Researcher: The target is a DUF1508 domain-containing protein from Pseudomonas: MKAHYEIHESKNGEMRFQLKDPKGMVILSSTVYTSRASCGKGIESCREHSPFDRFYSRSETGEHSFSLRSSNNRIIGHGGKQATANDRDAVISAVKKYAPTAQIVNYSEEGEGKCKAT

The starting minibinder is: QRRRRRRLFRRIRRVLRRMRRIYRRYRRYFSPSSEQFLRNLERYMRLLEEATPEDQQEFDKFLQEHMEELMEEAQEAEEAAQ

Predicted complex (target, then binder):
Amino acid sequence: MKAHYEIHESKNGEMRFQLKDPKGMVILSSTVYTSRASCGKGIESCREHSPFDRFYSRSETGEHSFSLRSSNNRIIGHGGKQATANDRDAVISAVKKYAPTAQIVNYSEEGEGKCKAT
Amino acid sequence: QRRRRRRLFRRIRRVLRRMRRIYRRYRRYFSPSSEQFLRNLERYMRLLEEATPEDQQEFDKFLQEHMEELMEEAQEAEEAAQ
């Protein structure tokens, strides 16, 4: 499976995206958006900013996480808590590697998506 | 530092012009990932102009990782068109 973005809609209409690596592991989770259009813009912002380390903020207090921000200092998304700083930095490296070119996968089902069979 | 930044920026711009020319001629042969990369390069160049030398060096590494794929696709496109 290729790295990809998934757009998820909650039952109250809140939208968010996740970036998944080729193993299907979530490496970045976005903020909440009020529309699919703004969520798509969030994905574009993620693609644009992800190659540049200066947009990542690393947290070491009790857990090792990070956030990714735009040049406007708005949060694009967060990396989950990791046991070590090395594991957190490996997730950042994966985001830098996959975010710029990952495609949005069009799923027809809630939760887990599947590729078109053909 | 400014001179290095302008030199890297010009090098990237030259590569982009070549890739866009090939893309326009053979667009059906590029993968969706390569198309997305090419669409974002204008935005990357704007961010690169404001970047620190460290960010420029990291971007150059990121670019090198994608250049091998882009060059393979361009080569395959040219071969398929013959």
């Amino acid at each position: 499976m290729k790295a990809h973005y998934e757009i998820h809609e909650s039952k109250n209409g809140e939208m968010r995206f996740q970036l998944k690596d080729p193993k299907g592991m979530v490496i970045l989770s976005s903020t909440v958006y009020t529309s699919r259009a703004s969520c798509g813009k969030g994905i574009e912002s993620c693609r644009e900013h992800s190659p540049f380390d200066r947009f990542y903020s690393r947290s070491e207090t009790g857990e090792h996480s990070f956030s990714l921000r735009s040049s406007n200092n708005r949060i694009i998304g967060h990396g989950g808590k990791q046991a070590t700083a090395n594991d957190r930095d490996a997730v950042i490296s994966a985001v830098k590697k996959y975010a710029p070119t990952a495609q949005i996968v069009n799923y027809s089902e809630e939760g887990e998506g599947k590729c078109k069979a053909t | 530092q400014r001179r290095r930044r302008r030199r890297l920026f010009r090098r990237i711009r030259r590569v982009l012009r070549r890739m866009r020319r090939i893309y326009r001629r053979y667009r059906r042969y590029f993968s969706p990932s390569s198309e997305q990369f090419l669409r974002n390069l204008e935005r990357y160049m704007r961010l690169l102009e404001e970047a620190t030398p460290e960010d420029q060096q990291e971007f150059d590494k990121f670019l090198q990782e994608h250049m091998e794929e882009l060059m393979e696709e361009a080569q395959e496109a040219e071969e398929a068109a013959q």

Modeller: Every structure and binding outcome here is a computed prediction, not a measurement.

Researcher: The first step is N40Y, in binder helix 2, where Asn40 only grazes the target's Glu44, Arg47 and Pro100. Is it likely to make the binder stickier?

Modeller: No, likely far less sticky, so the starting design remains the parent, the best so far. The variant has no reliable bound pose; perhaps tyrosine is too bulky here.

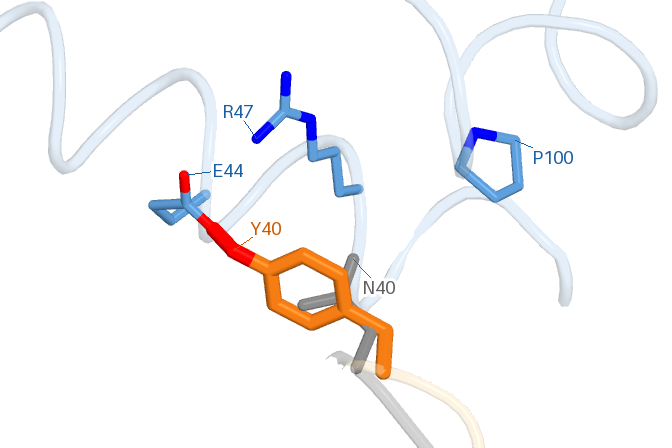
N40Y, with the old side chain gray, the new one orange, and target Glu44, Arg47 and Pro100 blue. Dashes in these pictures mark polar contacts in a single prediction; the text goes by what most predictions agree on, which may be fewer bonds.

Researcher: N40L changes the same asparagine, while F59Y alters a helix 3 ring resting on target Pro51 and Phe52. What would you anticipate?

Modeller: A large predicted decline, with no dependable placement on the target. Leucine removes a polar group and tyrosine adds one to a nonpolar contact; either could be responsible.

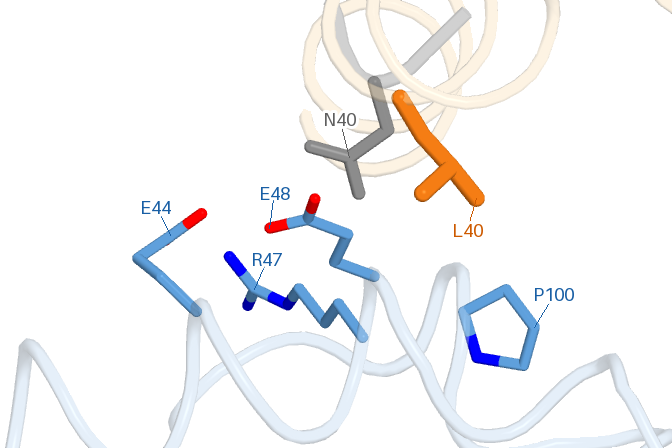
N40L beside target Glu44, Arg47, Glu48 and Pro100.

Researcher: Next come P32T and Q36N. Binder Pro32 touches target Gln103 and hydrogen-bonds to it through the backbone; binder Gln36 hydrogen-bonds to target Arg47 and lies against it and Thr101. Stronger or weaker than the parent?

Modeller: Weaker, by prediction, and its pose is uncertain. Replacing proline may alter the local backbone, but the two effects can't be separated.

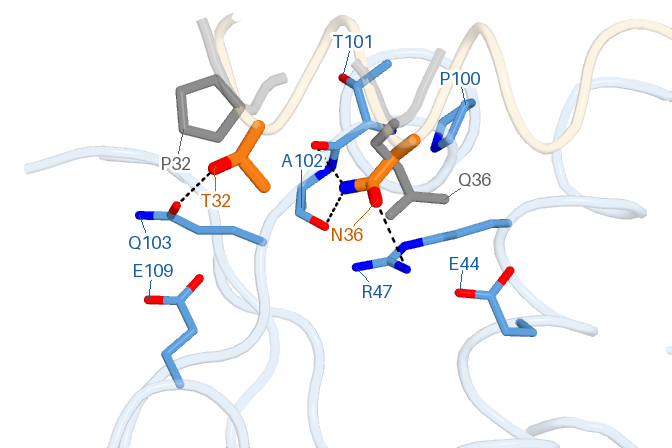
P32T and Q36N near target Arg47, Thr101 and Gln103.

Researcher: Binder Phe37 leans on target Thr101. Binder Tyr44 covers target Glu48, Pro51 and Phe52 and hydrogen-bonds to the backbone of Arg47. Is F37I with Y44Q deleterious?

Modeller: Yes, predicted to be severely so. No convincing complex emerges, possibly because removing both rings sacrifices too much packing.

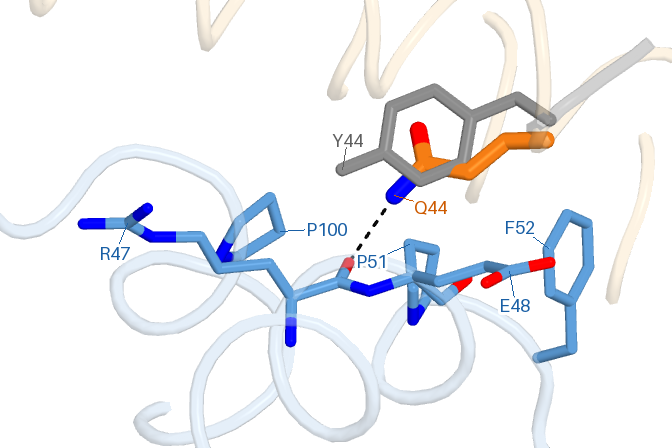
Y44Q with target Arg47, Glu48, Pro51 and Phe52.

Researcher: Binder Leu47 and Asp55 both contact target Phe52 and Arg54, the aspartate forming a salt bridge, while Ala51 in the binder's loop skims that arginine. Are L47W, A51Y and D55Y together likely to make it stickier?

Modeller: No, likely much less sticky, with no trustworthy pose. Three large rings may crowd this patch, and the charge behind the salt bridge is gone.

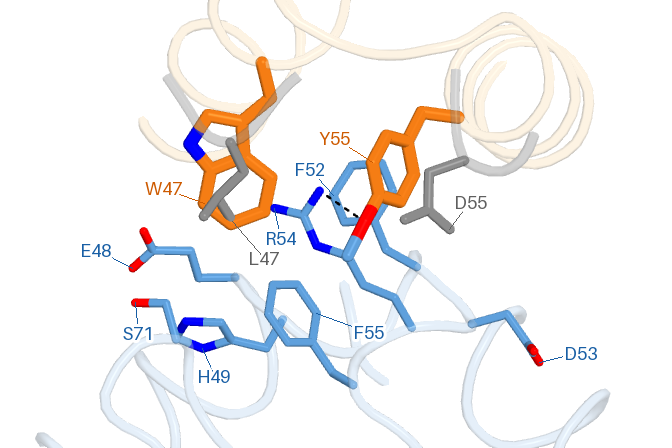
L47W and D55Y around target Phe52, Asp53 and Arg54.

Researcher: Arg43, in binder helix 2, lies against target Glu48 and forms a salt bridge with it. What outcome would you anticipate for R43E?

Modeller: A large predicted improvement, making this the new parent. Binder Glu43 still touches target Glu48, now with like charges close together. Binder Asn40 gains a hydrogen bond to the target backbone at Pro100, while binder Ser33 loses its own at Thr101. These contacts don't readily explain the gain.

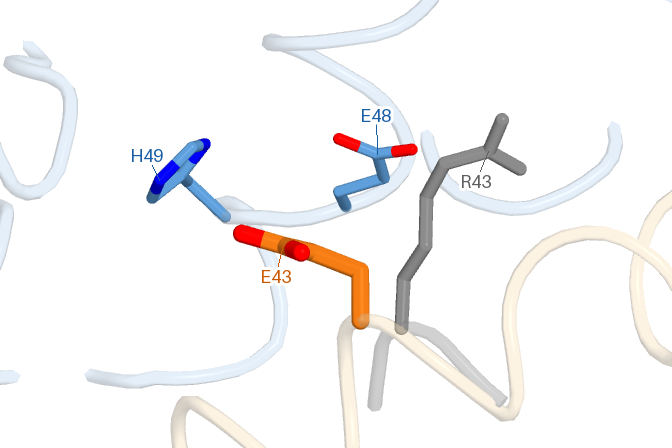
R43E next to target Glu48 and His49.

Researcher: Now S33E, Q36N and D55E. In this parent, Ser33 brushes target Thr101 and Gln103, Gln36 hydrogen-bonds to target Arg47, and Asp55 pairs with target Arg54. Stronger or weaker?

Modeller: Predicted stronger, and all three carry forward. Binder Glu33 forms a salt bridge with target Lys2 and a hydrogen bond with Gln103. Binder Asn36 hydrogen-bonds to the target backbone at Thr101 and Ala102. Binder Glu55 keeps the salt bridge, adding packing against target Phe52 and hydrogen bonds to the backbone of Asp53 and Arg54.

Elsewhere, binder Arg39 and Asn40 engage target Glu44, though binder Pro32 and Asn40 lose earlier hydrogen bonds. The new side-chain lengths may position the polar groups better, but no single mutation can take the credit.

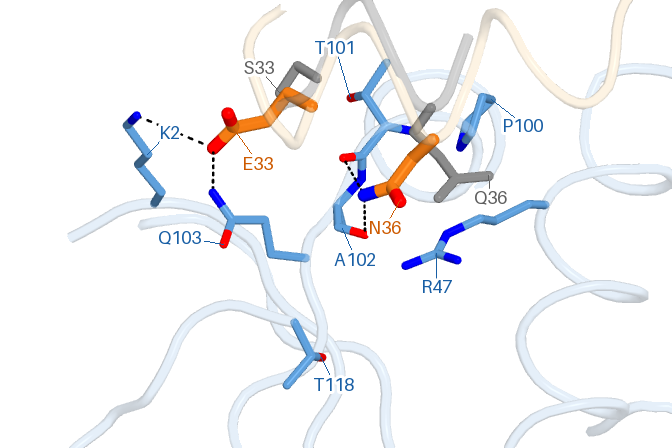
S33E and Q36N with target Lys2, Thr101, Ala102 and Gln103.

Researcher: Is combining N36L, N40L and Y44F deleterious? Binder Asn36 and Tyr44 hydrogen-bond to the target backbone, and binder Asn40 to target Glu44.

Modeller: Yes, the prediction is far worse, without a settled pose. None of the replacement side chains can make those hydrogen bonds, which plausibly matters.

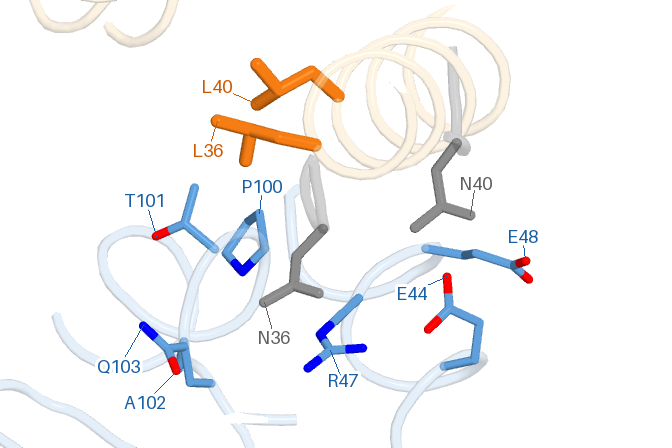
N36L and N40L laid onto the parent's pose, near target Glu44, Arg47 and Thr101.

Researcher: Y44M alone replaces the binder ring lying across target Arg47, Glu48, Pro51 and Phe52. Is that likely to be stickier?

Modeller: No, likely far less sticky. Methionine retains only the contact with target Glu48 and loses the backbone hydrogen bond. A flexible hydrophobic chain apparently can't cover this patch as a flat ring does.

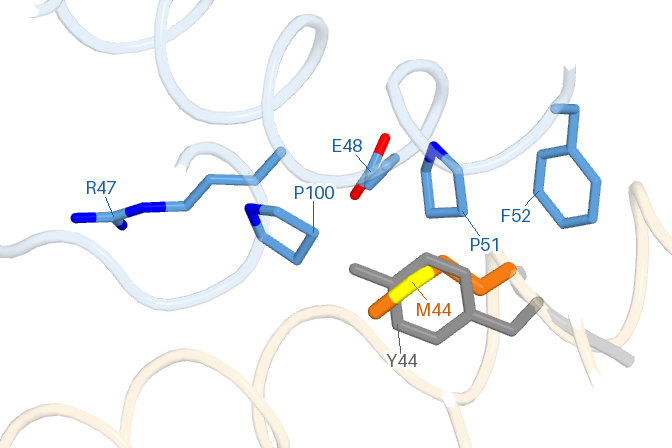
Y44M beside target Arg47, Glu48, Pro51 and Phe52.

Researcher: What would you expect from N36D, N40H and R46L? Binder Asn36 holds the target backbone, Asn40 meets target Glu44 and Glu48, and Arg46 scarcely reaches target Ser71.

Modeller: A steep decline in predicted binding. Binder Asp36 gains a salt bridge with target Arg47 and a hydrogen bond with Gln103, but gives up the backbone bonds, and binder Glu33 loses its bond to that glutamine. Binder His40 still bonds to target Glu44, while Leu46 finds no lasting partner. The new charge pair may not repay the lost hydrogen bonds.

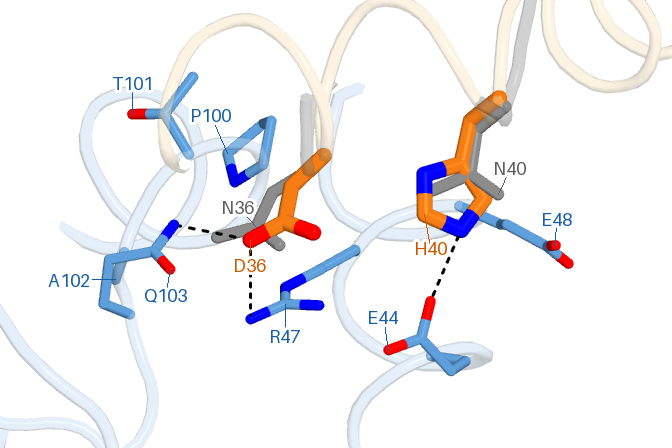
N36D and N40H among target Glu44, Arg47, Thr101 and Gln103.

Researcher: Take E43G, Y44F and F62N. Binder Glu43 touches target Glu48, Tyr44 covers the target's Pro51 and Phe52, and Phe62 rests on target Pro100. Stronger or weaker?

Modeller: Neither; it is predicted about on par with the parent, which stays. Binder Phe44 keeps most of the ring's packing without the hydrogen bond, while Gly43 and Asn62 make only glancing contact. Binder Arg46 gains a salt bridge with target Glu48. The tyrosine's ring may matter more than its hydroxyl, although gains and losses could be cancelling.

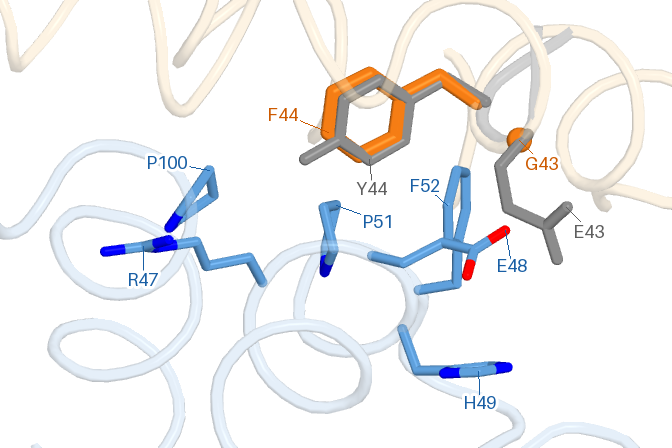
E43G and Y44F with target Glu48, Pro51 and Phe52.

Researcher: Ala51, in the binder's loop, makes only faint contact with target Arg54. Is A51E deleterious?

Modeller: Yes, strongly so in the prediction. Binder Glu51 settles against target Phe52 and Arg54, and both it and binder Glu50 form salt bridges with that arginine. However, binder Glu55 loses its backbone hydrogen bonds and its contact with target Phe52. The newcomer seems to displace a better-placed neighbor.

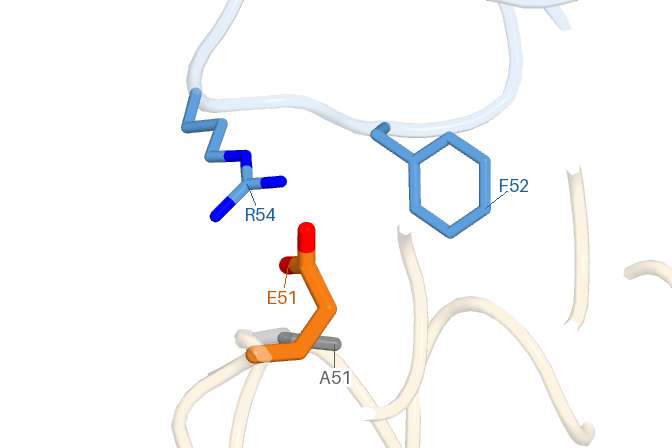
A51E near target Phe52 and Arg54.

Researcher: Binder Pro32 touches target Gln103, Asn36 bonds to target Thr101 and Ala102, and Arg46 grazes target Ser71. Are P32E, N36L and R46K likely to add stickiness?

Modeller: No, likely much less sticky. Binder Glu32 and Leu36 preserve the packing, and Lys46 has no stable contact. Leucine's side chain can't bond to the target backbone, and binder Glu33 and Arg39 lose their links to target Gln103 and Glu44, respectively. Packing alone probably can't replace this polar network.

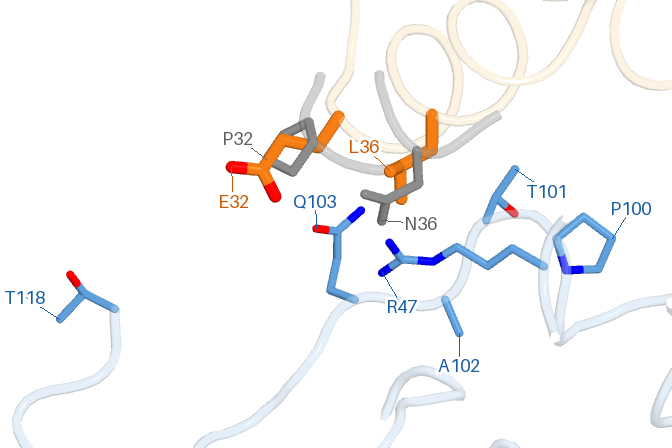
P32E and N36L by target Arg47, Thr101, Ala102 and Gln103.

Researcher: What do you anticipate for R39Y, Y44E and E55D? Binder Arg39 and Glu55 form salt bridges with target Glu44 and Arg54, respectively, and binder Tyr44 spans target Arg47, Glu48, Pro51 and Phe52.

Modeller: A large predicted decline, with no credible pose. Exchanging a ring for an acid near target Glu48 could be costly, as could removing the arginine or shortening the glutamate.

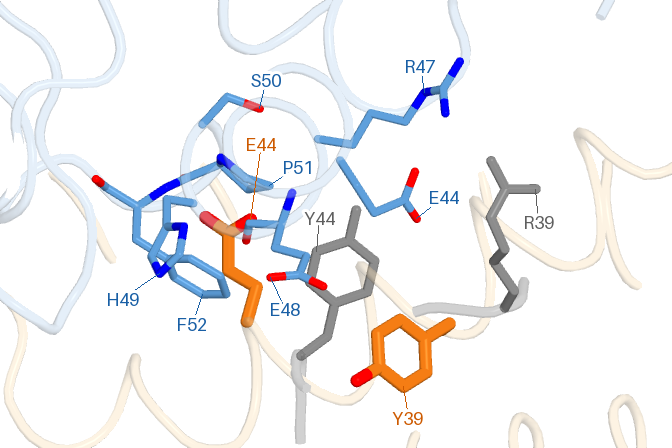
R39Y and Y44E superimposed on the parent's pose, with target Glu44, Glu48, Pro51 and Phe52.

Researcher: This step combines E33D, F37W and E55Q. Binder Glu33 pairs with target Lys2, Phe37 skims target Pro100 and Thr101, and Glu55 pairs with target Arg54. Stronger or weaker?

Modeller: Far weaker, as computed, and the binder can't be placed reliably. Shortening one acid and neutralizing the other may undermine both salt bridges, and tryptophan may not fit.

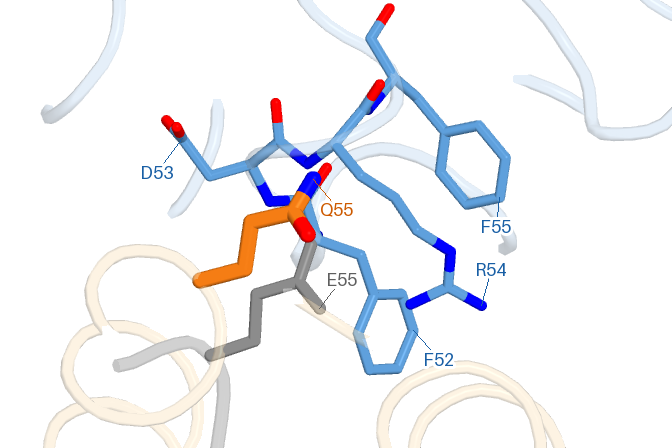
E55Q overlaid on the parent's pose, beside target Phe52, Asp53 and Arg54.

Researcher: Are N36Q, Y44W and F62D deleterious together? Binder Asn36 and Tyr44 both bond to the target backbone, and binder Phe62 sits against target Pro100.

Modeller: Yes, predicted to be very harmful. Binder Gln36 trades its backbone bonds for one to target Arg47, and binder Asp62 makes no persistent contact. Binder Trp44 still covers the patch and bonds to the backbone of target Glu48, but binder Glu33 and Arg39 lose their links to target Gln103 and Glu44. The larger side chains may shift helix 2.

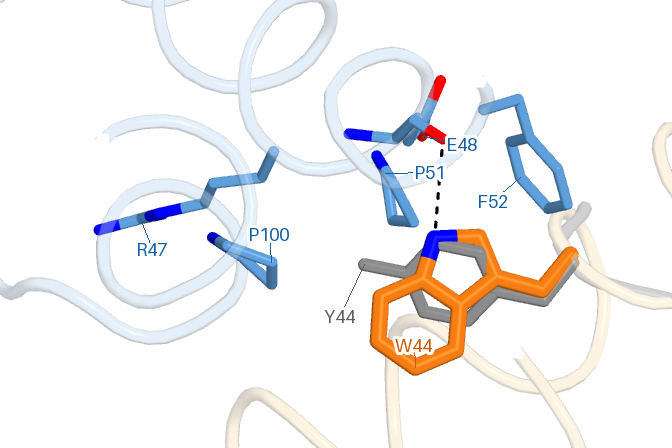
Y44W with target Glu48, Pro51, Phe52 and Pro100.

Researcher: Binder Asn40 hydrogen-bonds to target Glu44 and touches Glu48, while His66, in binder helix 3, has no consistent partner. Are N40H and H66R likely to make the binder stickier?

Modeller: Yes, likely stickier, and both are kept. Binder His40 hydrogen-bonds to and lies against both target glutamates, and binder Arg66 reaches target Thr101. Histidine's two ring nitrogens may suit this acidic pair. Still, neither mutation appears alone, and N40H fares poorly alongside N36D and R46L.

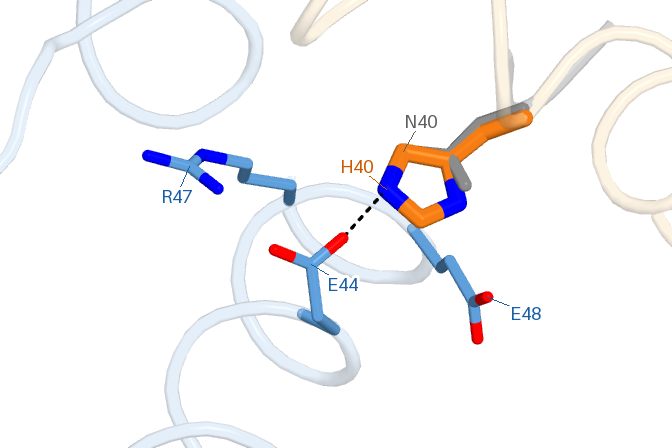
N40H facing target Glu44, Arg47 and Glu48.

Researcher: Which design is best overall?

Modeller: The one carrying S33E, Q36N, N40H, R43E, D55E and H66R, which has a confidently modelled interface and is predicted to bind far better than the start: QRRRRRRLFRRIRRVLRRMRRIYRRYRRYFSPESENFLRHLEEYMRLLEEATPEEQQEFDKFLQERMEELMEEAQEAEEAAQ

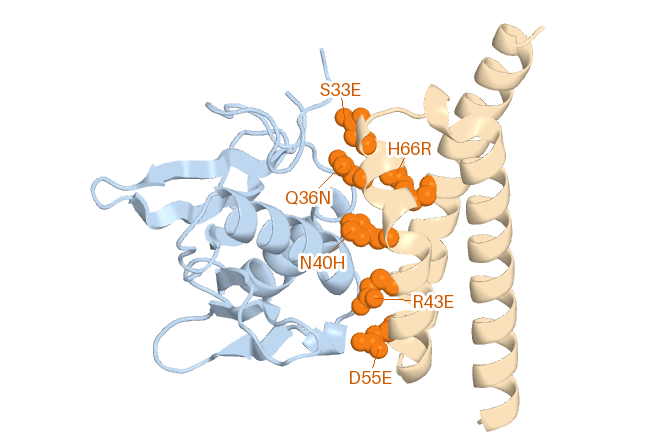
The final complex, with the target pale blue, the binder pale orange, and side chains changed from the start as orange spheres.

Researcher: What does this target want from a binder?

Modeller: The predictions favor a nonpolar center around target Pro51 and Phe52, covered by binder Tyr44, Leu47, Leu48 and Phe59. Binder position 44 appears to need a tyrosine-sized ring; phenylalanine is tolerated in one combination.

Around it, they favor polar side chains of suitable length: binder Glu33 for target Lys2 and Gln103, binder Asn36 for the target backbone at Thr101 and Ala102, and binder Glu55 for target Arg54 and the adjoining backbone. Binder Arg39 and His40 meet the acidic patch of target Glu44 and Glu48, and binder Arg66 adds contact with target Thr101. Most of these preferences rest on combined mutations. Glutamate over arginine at binder position 43 is the one isolated gain, though unexplained.

The predictions argue against tyrosine at binder position 40, losing the ring at 44 and adding glutamate at 51. They also disfavor every combination with leucine at 36 or 40, where hydrogen bonding seems to serve better than hydrophobic contact.